Scientist: How does a minibinder grip a helical surface where exposed hydrophobic side chains lie between charged ones? It has to cover the greasy patch without leaving those charges buried and unpaired. Our target is a bacterial ferroxidase.

Its sequence: MDQTKLIELLNGDLETEYRSIVQYISHIATAKGAEFQSTIEELRQHLSQELQHATALAEQVDFLGGVPSVRVPPVSAATDTREALGQDLELEQNQLERYRERVSQTQEMGLGDVSEALRPLLQQTQDHVRDLQAALGL

The 68-residue starting binder: SNLTREERIAKAERLFMDYVDALADPDVPPEELAAMARELIAFLRTMPHWYRRALANIVQVLEELRAQ

A model of the two together, with the target as the first chain:
């Protein structure tokens, strides 16, 4: 894999972060009510970390000589709380798989500095998956 | 101002999260939401162009979803 392809893949990762940000905000806005406050606070914490993930990815793309994507993919956010948490879990599981691949690929390319920049994103994404699985009783 | 890169990022995140909290609060009037969005976008002019464009695009998508 060459660096041009890596930049394309990292921008794909970045766009999944933009999708996650919009989706979480939509779910936070629609999950109002006292019975949802614990869930809303958890989603706010995930959202704060997704902002940090997007910044980190964009900085790596820029460092590699690429242009960070600014495209926000389409989002169709559910309004039912259980359905919304299912959407959030599915997106986080996709992100988990992407970061596993990206860390492996950057390591194989001799870009250990990029791999190390991505490892916190990988770990936090695993935490998000665990949190959402617990919230759904899985 | 004389903010470091890290301080600029942190401030941008804070302003964005304040905007998100206001979106979720039914007591916040539309004119206040608009003022918060303008403050965020104005501050983002101190950030790299891609950062400003990405957050502006996110705000636009959120406003379109809210209008539905």
């Amino acid at each position: 894999m060459d660096q041009t392809k890596l930049i394309e893949l990292l921008n794909g990762d970045l766009e999944t972060e933009y999708r996650s940000i919009v989706q979480y905000i939509s779910h936070i806005a629609t999950a109002k009510g006292a019975e949802f406050q614990s869930t809303i606070e958890e989603l706010r914490q995930h959202l704060s970390q997704e902002l940090q993930h997007a910044t980190a990815l964009a900085e790596q793309v820029d460092f590699l000589g690429g242009v960070p994507s600014v495209r926000v993919p389409p989002v169709s956010a559910a309004t039912d709380t259980r359905e919304a948490l299912g959407q959030d879990l599915e997106l986080e599981q996709n992100q988990l798989e992407r970061y596993r691949e990206r860390v492996s690929q950057t390591q194989e390319m001799g870009l250990g500095d990029v791999s190390e920049a991505l490892r916190p994103l990988l770990q936090q994404t695993q935490d998000h998956v665990r949190d959402l699985q617990a919230a759904l009783g899985l | 101002s004389n903010l470091t890169r890290e301080e600029r990022i942190a401030k941008a995140e804070r302003l964005f999260m304040d905007y998100v909290d206001a979106l979720a609060d039914p007591d916040v009037p539309p004119e206040e939401l608009a003022a918060m969005a303008r403050e965020l976008i104005a501050f983002l002019r101190t950030m790299p162009h891609w950062y400003r464009r990405a957050l502006a695009n996110i705000v636009q998508v959120l406003e379109e979803l809210r209008a539905q």

Colleague: The structures and binding effects here are model predictions, and experiments might show otherwise. The binder's first helix lies against target Ile25, Leu47 and Leu51, with salt bridges to Arg44 and Glu59 at either end. Its third helix covers target Tyr18, Val22 and a loop around Val70.

Scientist: What about arginine in place of Glu6 and alanine in place of Val61?

Colleague: Glu6, in the first helix, has no steady partner, while Val61, in the third, rests on target Val22 and Val72. Predicted binding is improved, making this mutant the parent sequence for further substitutions. Ala61 keeps both contacts, and binder Ile9 and Tyr51 now reach target Glu59. Arg6 makes no lasting contact, so neither substitution clearly earns the credit.

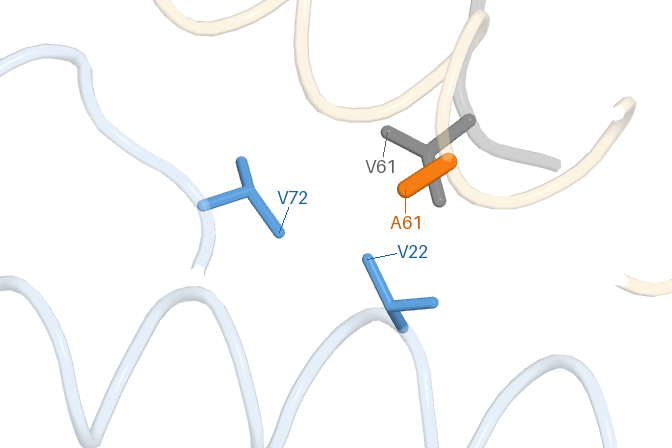
Alanine (orange) in place of Val61 (gray), beside target Val22 and Val72 (blue). Throughout, dashed lines are the polar contacts of just the one model drawn; some don't hold up in repeat predictions, and the text doesn't count them.

Scientist: And glutamate in place of Arg38, with asparagine in place of Leu62?

Colleague: Arg38, in the second helix, is off the interface; Leu62, in the third, touches target Val22 and Ile25. Predicted affinity decreases, so the parent sequence stands. Asn62 retains only Ile25. Lost hydrophobic coverage might contribute, but so might the charge reversal at position 38.

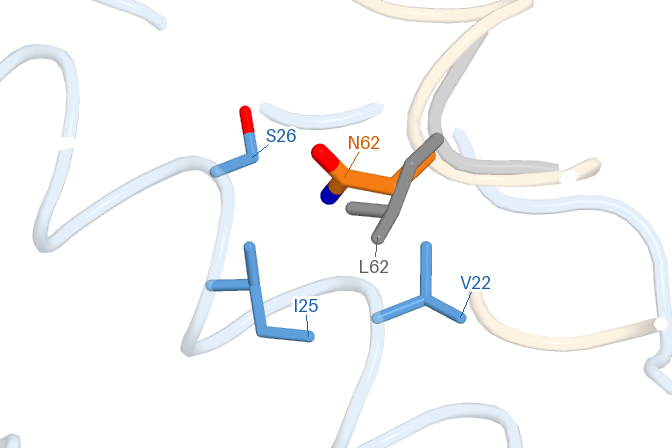
Asparagine in place of Leu62, near target Val22, Ile25 and Ser26.

Scientist: Suppose we take phenylalanine in place of Trp50, proline in place of Ala54 and arginine in place of Gln68?

Colleague: In the third helix, Trp50 meets target Ala58 and Pro68, and Ala54 meets Tyr18 and Val70. The terminal Gln68 grazes target Val75 and Ala77. Predicted binding is greatly reduced. Phe50 and Pro54 keep those partners, while Arg68 has none. Proline lacks the amide hydrogen a helix uses, so backbone strain is plausible, though not isolated here.

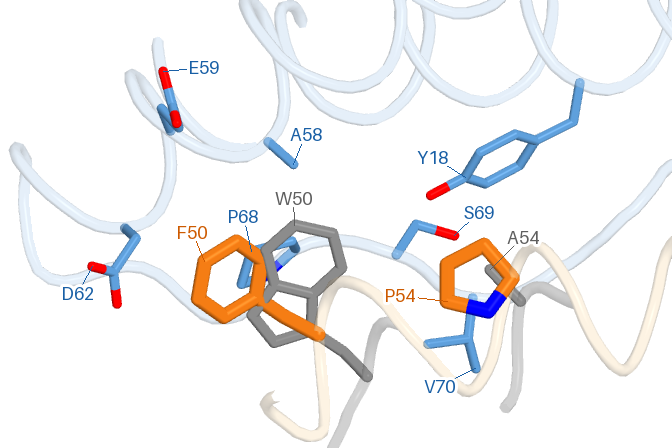
Phenylalanine in place of Trp50 and proline in place of Ala54, with target Tyr18, Ala58, Pro68 and Val70.

Scientist: What follows from methionine in place of both Arg5 and Phe16, plus alanine in place of Met17?

Colleague: Along the first helix, Arg5 pairs with target Glu59, Phe16 covers Ile21, Ile25 and Leu51, and Met17 touches Leu47, Ser48 and Leu51. Predicted affinity decreases sharply. The mutant cannot be placed reliably on the target, perhaps because a salt bridge and much hydrophobic bulk go at once.

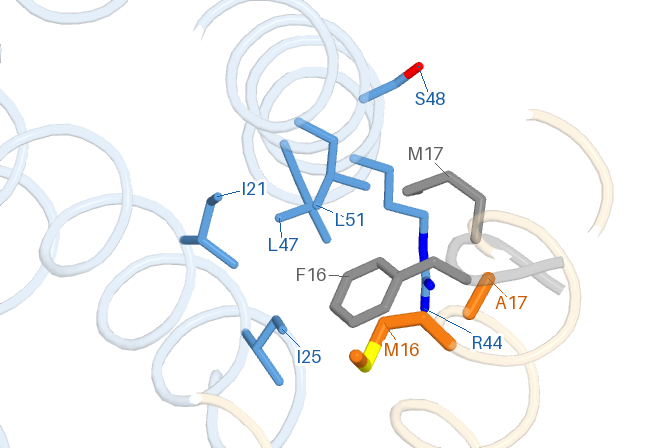
Methionine in place of Phe16 and alanine in place of Met17, with target Ile21, Ile25, Leu47 and Leu51.

Scientist: How about leucine in place of both Glu13 and Ala54?

Colleague: Glu13, in the first helix, lies against target Leu51 and Gln52 and hydrogen-bonds to Thr55; Ala54 faces Tyr18 and Val70. There is a large decrease in predicted affinity. The leucines keep the packing partners, but that hydrogen bond disappears and binder Phe16 loses target Ile21. Crowding at position 54 or the missing polar contact could be responsible.

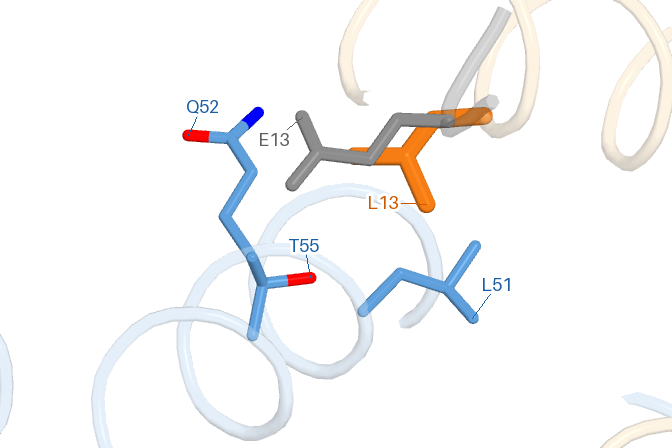
Leucine in place of Glu13, beside target Leu51, Gln52 and Thr55.

Scientist: And glutamate in place of Arg5, with proline in place of Ala54?

Colleague: Arg5 forms the salt bridge to target Glu59, and Ala54 sits against Tyr18 and Val70. Predicted binding is strongly reduced. Pro54 holds its contacts, but Glu5 finds no partner. Repulsion between the two glutamates may add to a distorted third helix.

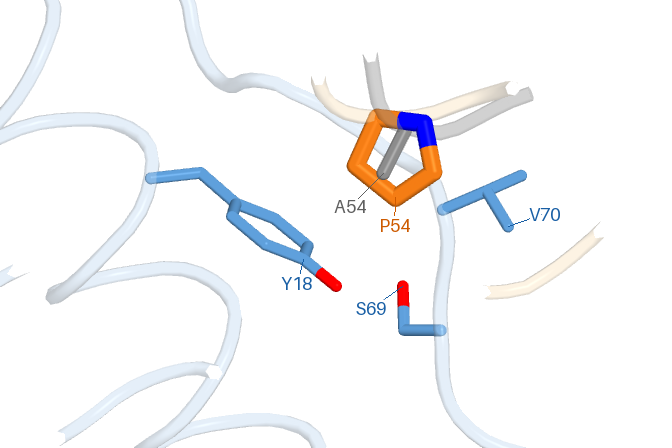
Proline in place of Ala54, near target Tyr18, Ser69 and Val70.

Scientist: What if proline in place of Ala54 comes with glutamate in place of Met17?

Colleague: Ala54 has those same neighbours, and Met17 spans target Leu47, Ser48 and Leu51. Predicted affinity decreases steeply. Glu17 hydrogen-bonds to Ser48 and touches Leu51 but gives up Leu47, while Pro54 keeps its partners. A carboxylate probably suits these leucines poorly, although proline alone could explain the loss.

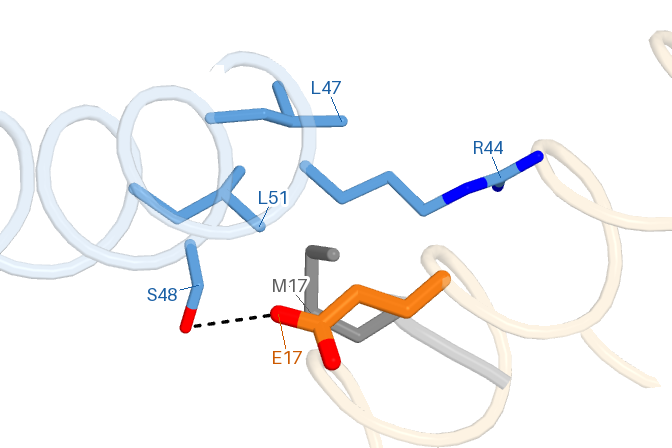
Glutamate in place of Met17, with target Leu47, Ser48 and Leu51.

Scientist: What about tyrosine in place of Arg5, aspartate in place of Leu23 and asparagine in place of Leu62?

Colleague: Arg5 pairs with target Glu59, Leu23 in the first helix has no stable contact, and Leu62 covers target Val22 and Ile25. Predicted affinity increases, and all three substitutions enter the parent sequence. Tyr5 lies against Glu59 and hydrogen-bonds to it, while binder Arg6 takes over the salt bridge. Asp23 brushes target Ile25 and Ala29, Asn62 keeps Ile25, and binder Ala24 gains target Ile28. The double hold on Glu59 may explain the gain.

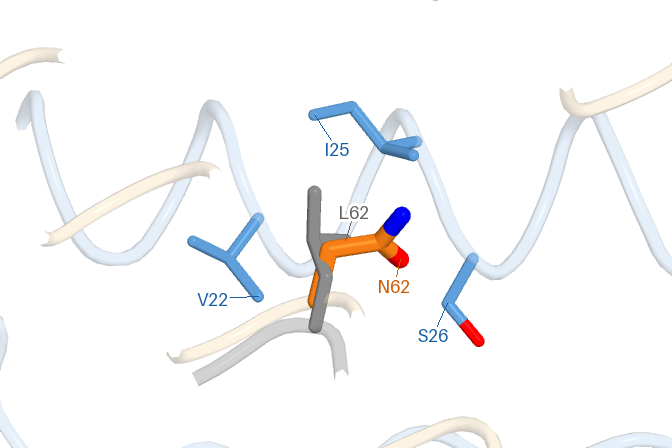
Asparagine in place of Leu62, beside target Val22, Ile25 and Ser26.

Scientist: And going back to glutamate in place of Arg6 and valine in place of Ala61?

Colleague: Arg6 now pairs with target Glu59, and Ala61 touches Val22 and Val72. Predicted binding is essentially unchanged, so the parent sequence stays. Val61 keeps both neighbours, while Glu6 loses the salt bridge. That bridge seems dispensable, perhaps because binder Tyr5 still holds the target's glutamate.

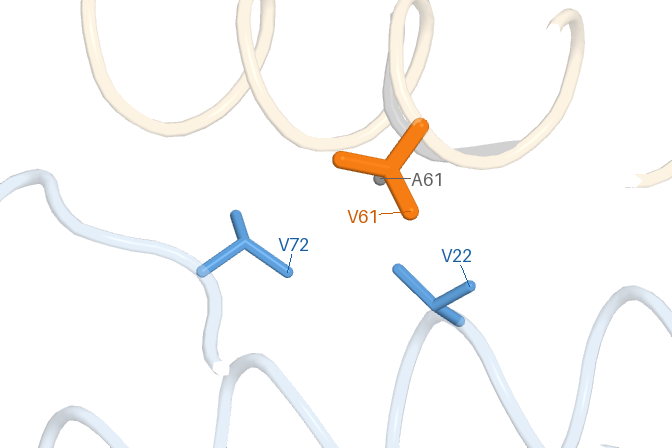
Valine in place of Ala61, with target Val22 and Val72.

Scientist: What comes of alanine in place of Leu44 and leucine in place of Met47?

Colleague: These binder residues, in the second helix and the following loop, have no steady target contact. Predicted binding is improved, and the mutant becomes the parent sequence. Neither new residue engages the target, but binder Phe16 gains target Leu47 and binder Trp50 gains Glu59. Altered internal packing might seat the contact helices better.

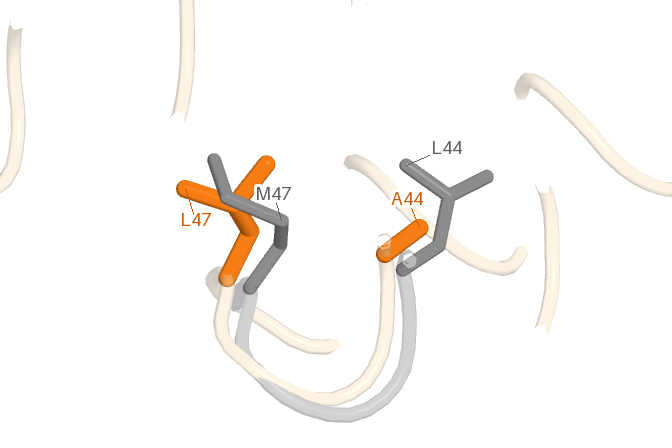
Alanine in place of binder Leu44 and leucine in place of Met47, with no target residue near enough to draw.

Scientist: How about serine in place of Asp21 and tyrosine in place of Arg53?

Colleague: Asp21, in the first helix, forms a salt bridge with target Arg44; Arg53, in the third, leans on Val70. Predicted affinity stays about level, and neither substitution is kept. Ser21 only skims Arg44, and Tyr53 still meets Val70. The bridge may be worth little because water competes for both charges.

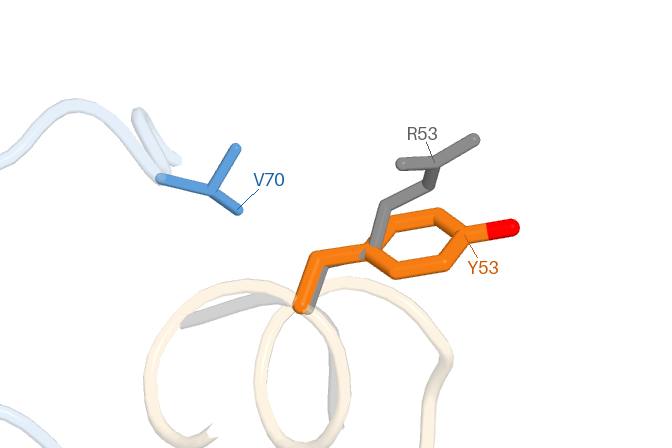
Tyrosine in place of Arg53, beside target Val70.

Scientist: And methionine in place of Arg6, with arginine in place of Phe16?

Colleague: Arg6 pairs with target Glu59, while Phe16 nestles among Ile21, Ile25, Leu47 and Leu51. Predicted binding is severely reduced, and no trustworthy arrangement of the complex emerges. Since an earlier mutant tolerates losing Arg6, the likelier cause is a charge forced into that hydrophobic cluster.

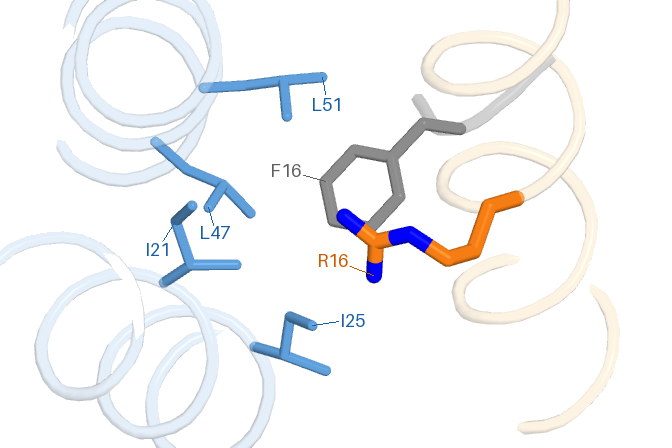
Arginine in place of Phe16, overlaid on the parent's pose, with target Ile21, Ile25, Leu47 and Leu51.

Scientist: Suppose we take glutamate in place of Tyr5, methionine in place of Val20 and threonine in place of Tyr51?

Colleague: Tyr5 holds target Glu59, Val20 in the first helix touches Ile25 and Leu47, and Tyr51 in the third rests on Thr55. Predicted affinity decreases. Met20 adds target Ile28 and Arg44, but Glu5 and Thr51 both lose contact. Its longer reach apparently cannot offset the missing tyrosines.

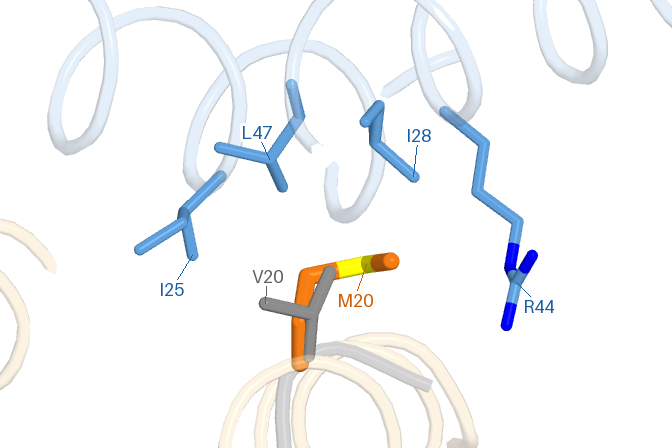
Methionine in place of Val20, among target Ile25, Ile28, Arg44 and Leu47.

Scientist: What about serine in place of Ala54 and glycine in place of Ala61?

Colleague: Ala54 now touches target Tyr18, and Ala61 meets Val22 and Val72. The mutant leaves predicted binding roughly unchanged and is not carried forward. Ser54 contacts both Tyr18 and Val70, while Gly61 merely grazes Val22. Serine is probably small enough to fit, and position 61 seems undemanding.

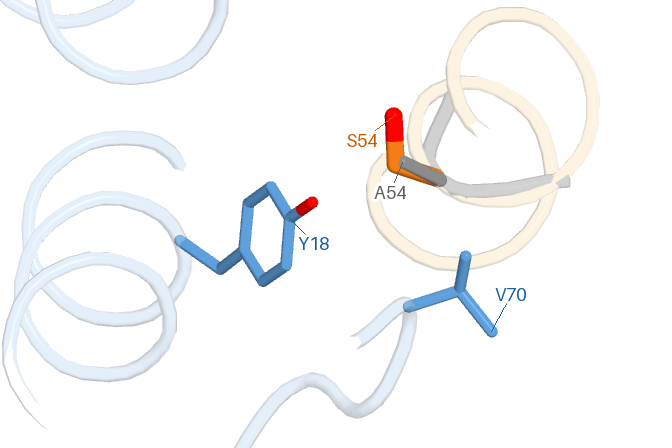
Serine in place of Ala54, beside target Tyr18 and Val70.

Scientist: And aspartate in place of Met17, arginine in place of Tyr51 and leucine in place of Asn62?

Colleague: Met17 now lies along target Arg44, Leu47 and Ser48, Tyr51 meets Thr55, and Asn62 lightly touches Val22 and Ile25. Predicted affinity decreases greatly. Arg51 hydrogen-bonds to Thr55 and Leu62 restores packing, but Asp17 has only a glancing contact with target Leu51. Trading a long nonpolar side chain for a short charged one is a likely cause.

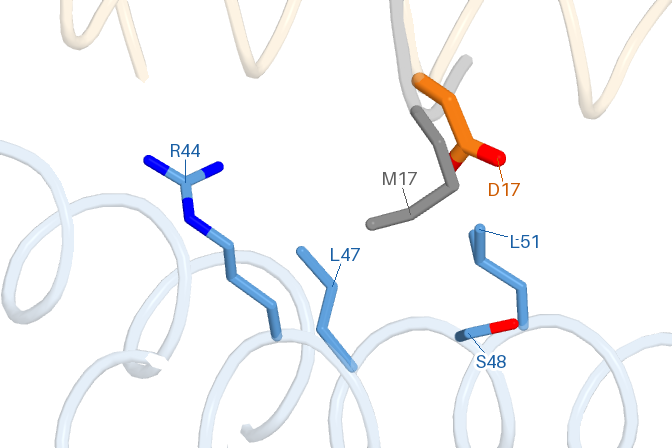
Aspartate in place of Met17, near target Arg44, Leu47, Ser48 and Leu51.

Scientist: What happens with tyrosine in place of Asp21 and valine in place of Ala61?

Colleague: Asp21 pairs with target Arg44, and Ala61 sits on Val22 and Val72. Predicted binding is about the same, so the parent sequence remains. Tyr21 lies against Arg44, and Val61 keeps both partners. This again suggests that position 21 needs no charge.

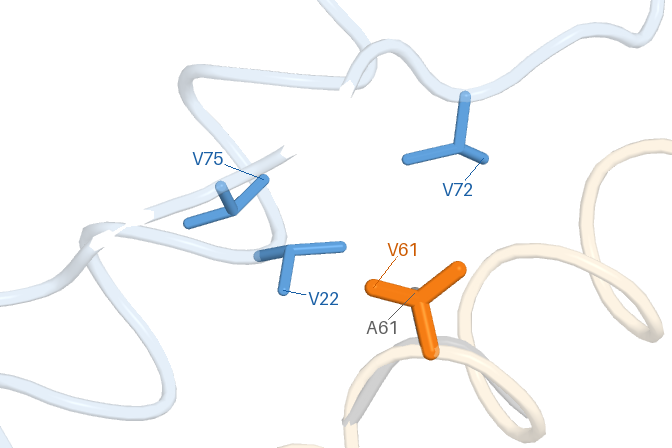
Valine in place of Ala61, with target Val22, Val72 and Val75.

Scientist: How about tryptophan in place of Met17, valine in place of Ala54 and alanine in place of Leu55?

Colleague: Met17 contacts target Arg44, Leu47 and Ser48, Ala54 meets Tyr18, and its neighbour Leu55 just reaches target Leu51. Predicted binding is reduced. Trp17 keeps the same partners, Val54 adds target Val70 and Ala55 has none, while binder Tyr5, Arg6 and Ile9 each lose a contact. The extra bulk may lever the start of the first helix away.

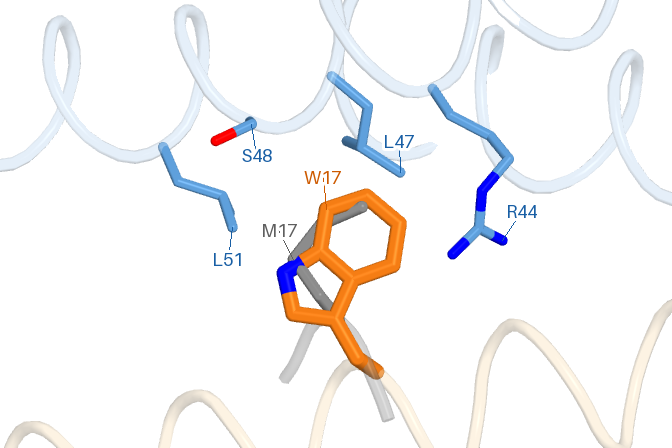
Tryptophan in place of Met17, beside target Arg44, Leu47 and Ser48.

Scientist: Which design comes out best overall?

Colleague: The parent sequence carrying Tyr5, Arg6, Asp23, Ala44, Leu47, Ala61 and Asn62. Its predicted binding is greatly improved over the start, and its interface is modelled with confidence.

Its sequence: SNLTYRERIAKAERLFMDYVDADADPDVPPEELAAMARELIAFARTLPHWYRRALANIVQANEELRAQ

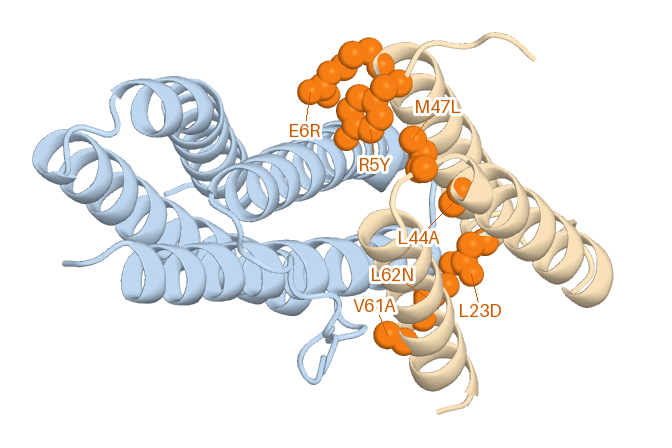
The whole final complex, with the target pale blue, the binder pale orange and side chains that differ from the start as orange spheres.

Scientist: So what does this target want from a binder?

Colleague: The predictions favor a hydrophobic centre, with binder Phe16, Met17 and Val20 covering target Ile21, Ile25, Leu47 and Leu51. At the edge they favor hydrogen-bond donors for target Glu59, here Tyr5 and Arg6, and an aromatic Tyr51 over target Thr55. Along the third helix, Trp50 and Ile58 supply nonpolar packing, Asn57 hydrogen-bonds to the backbone of target Val70, and position 54 does best small, as alanine or serine. Binder positions 21, 53 and 61 tolerate change, and residues off the interface can matter.

Because the substitutions come in groups, individual roles remain inferences. Still, the predictions argue against charge at binder positions 16 and 17, glutamate at 5, and proline or bulk at 54.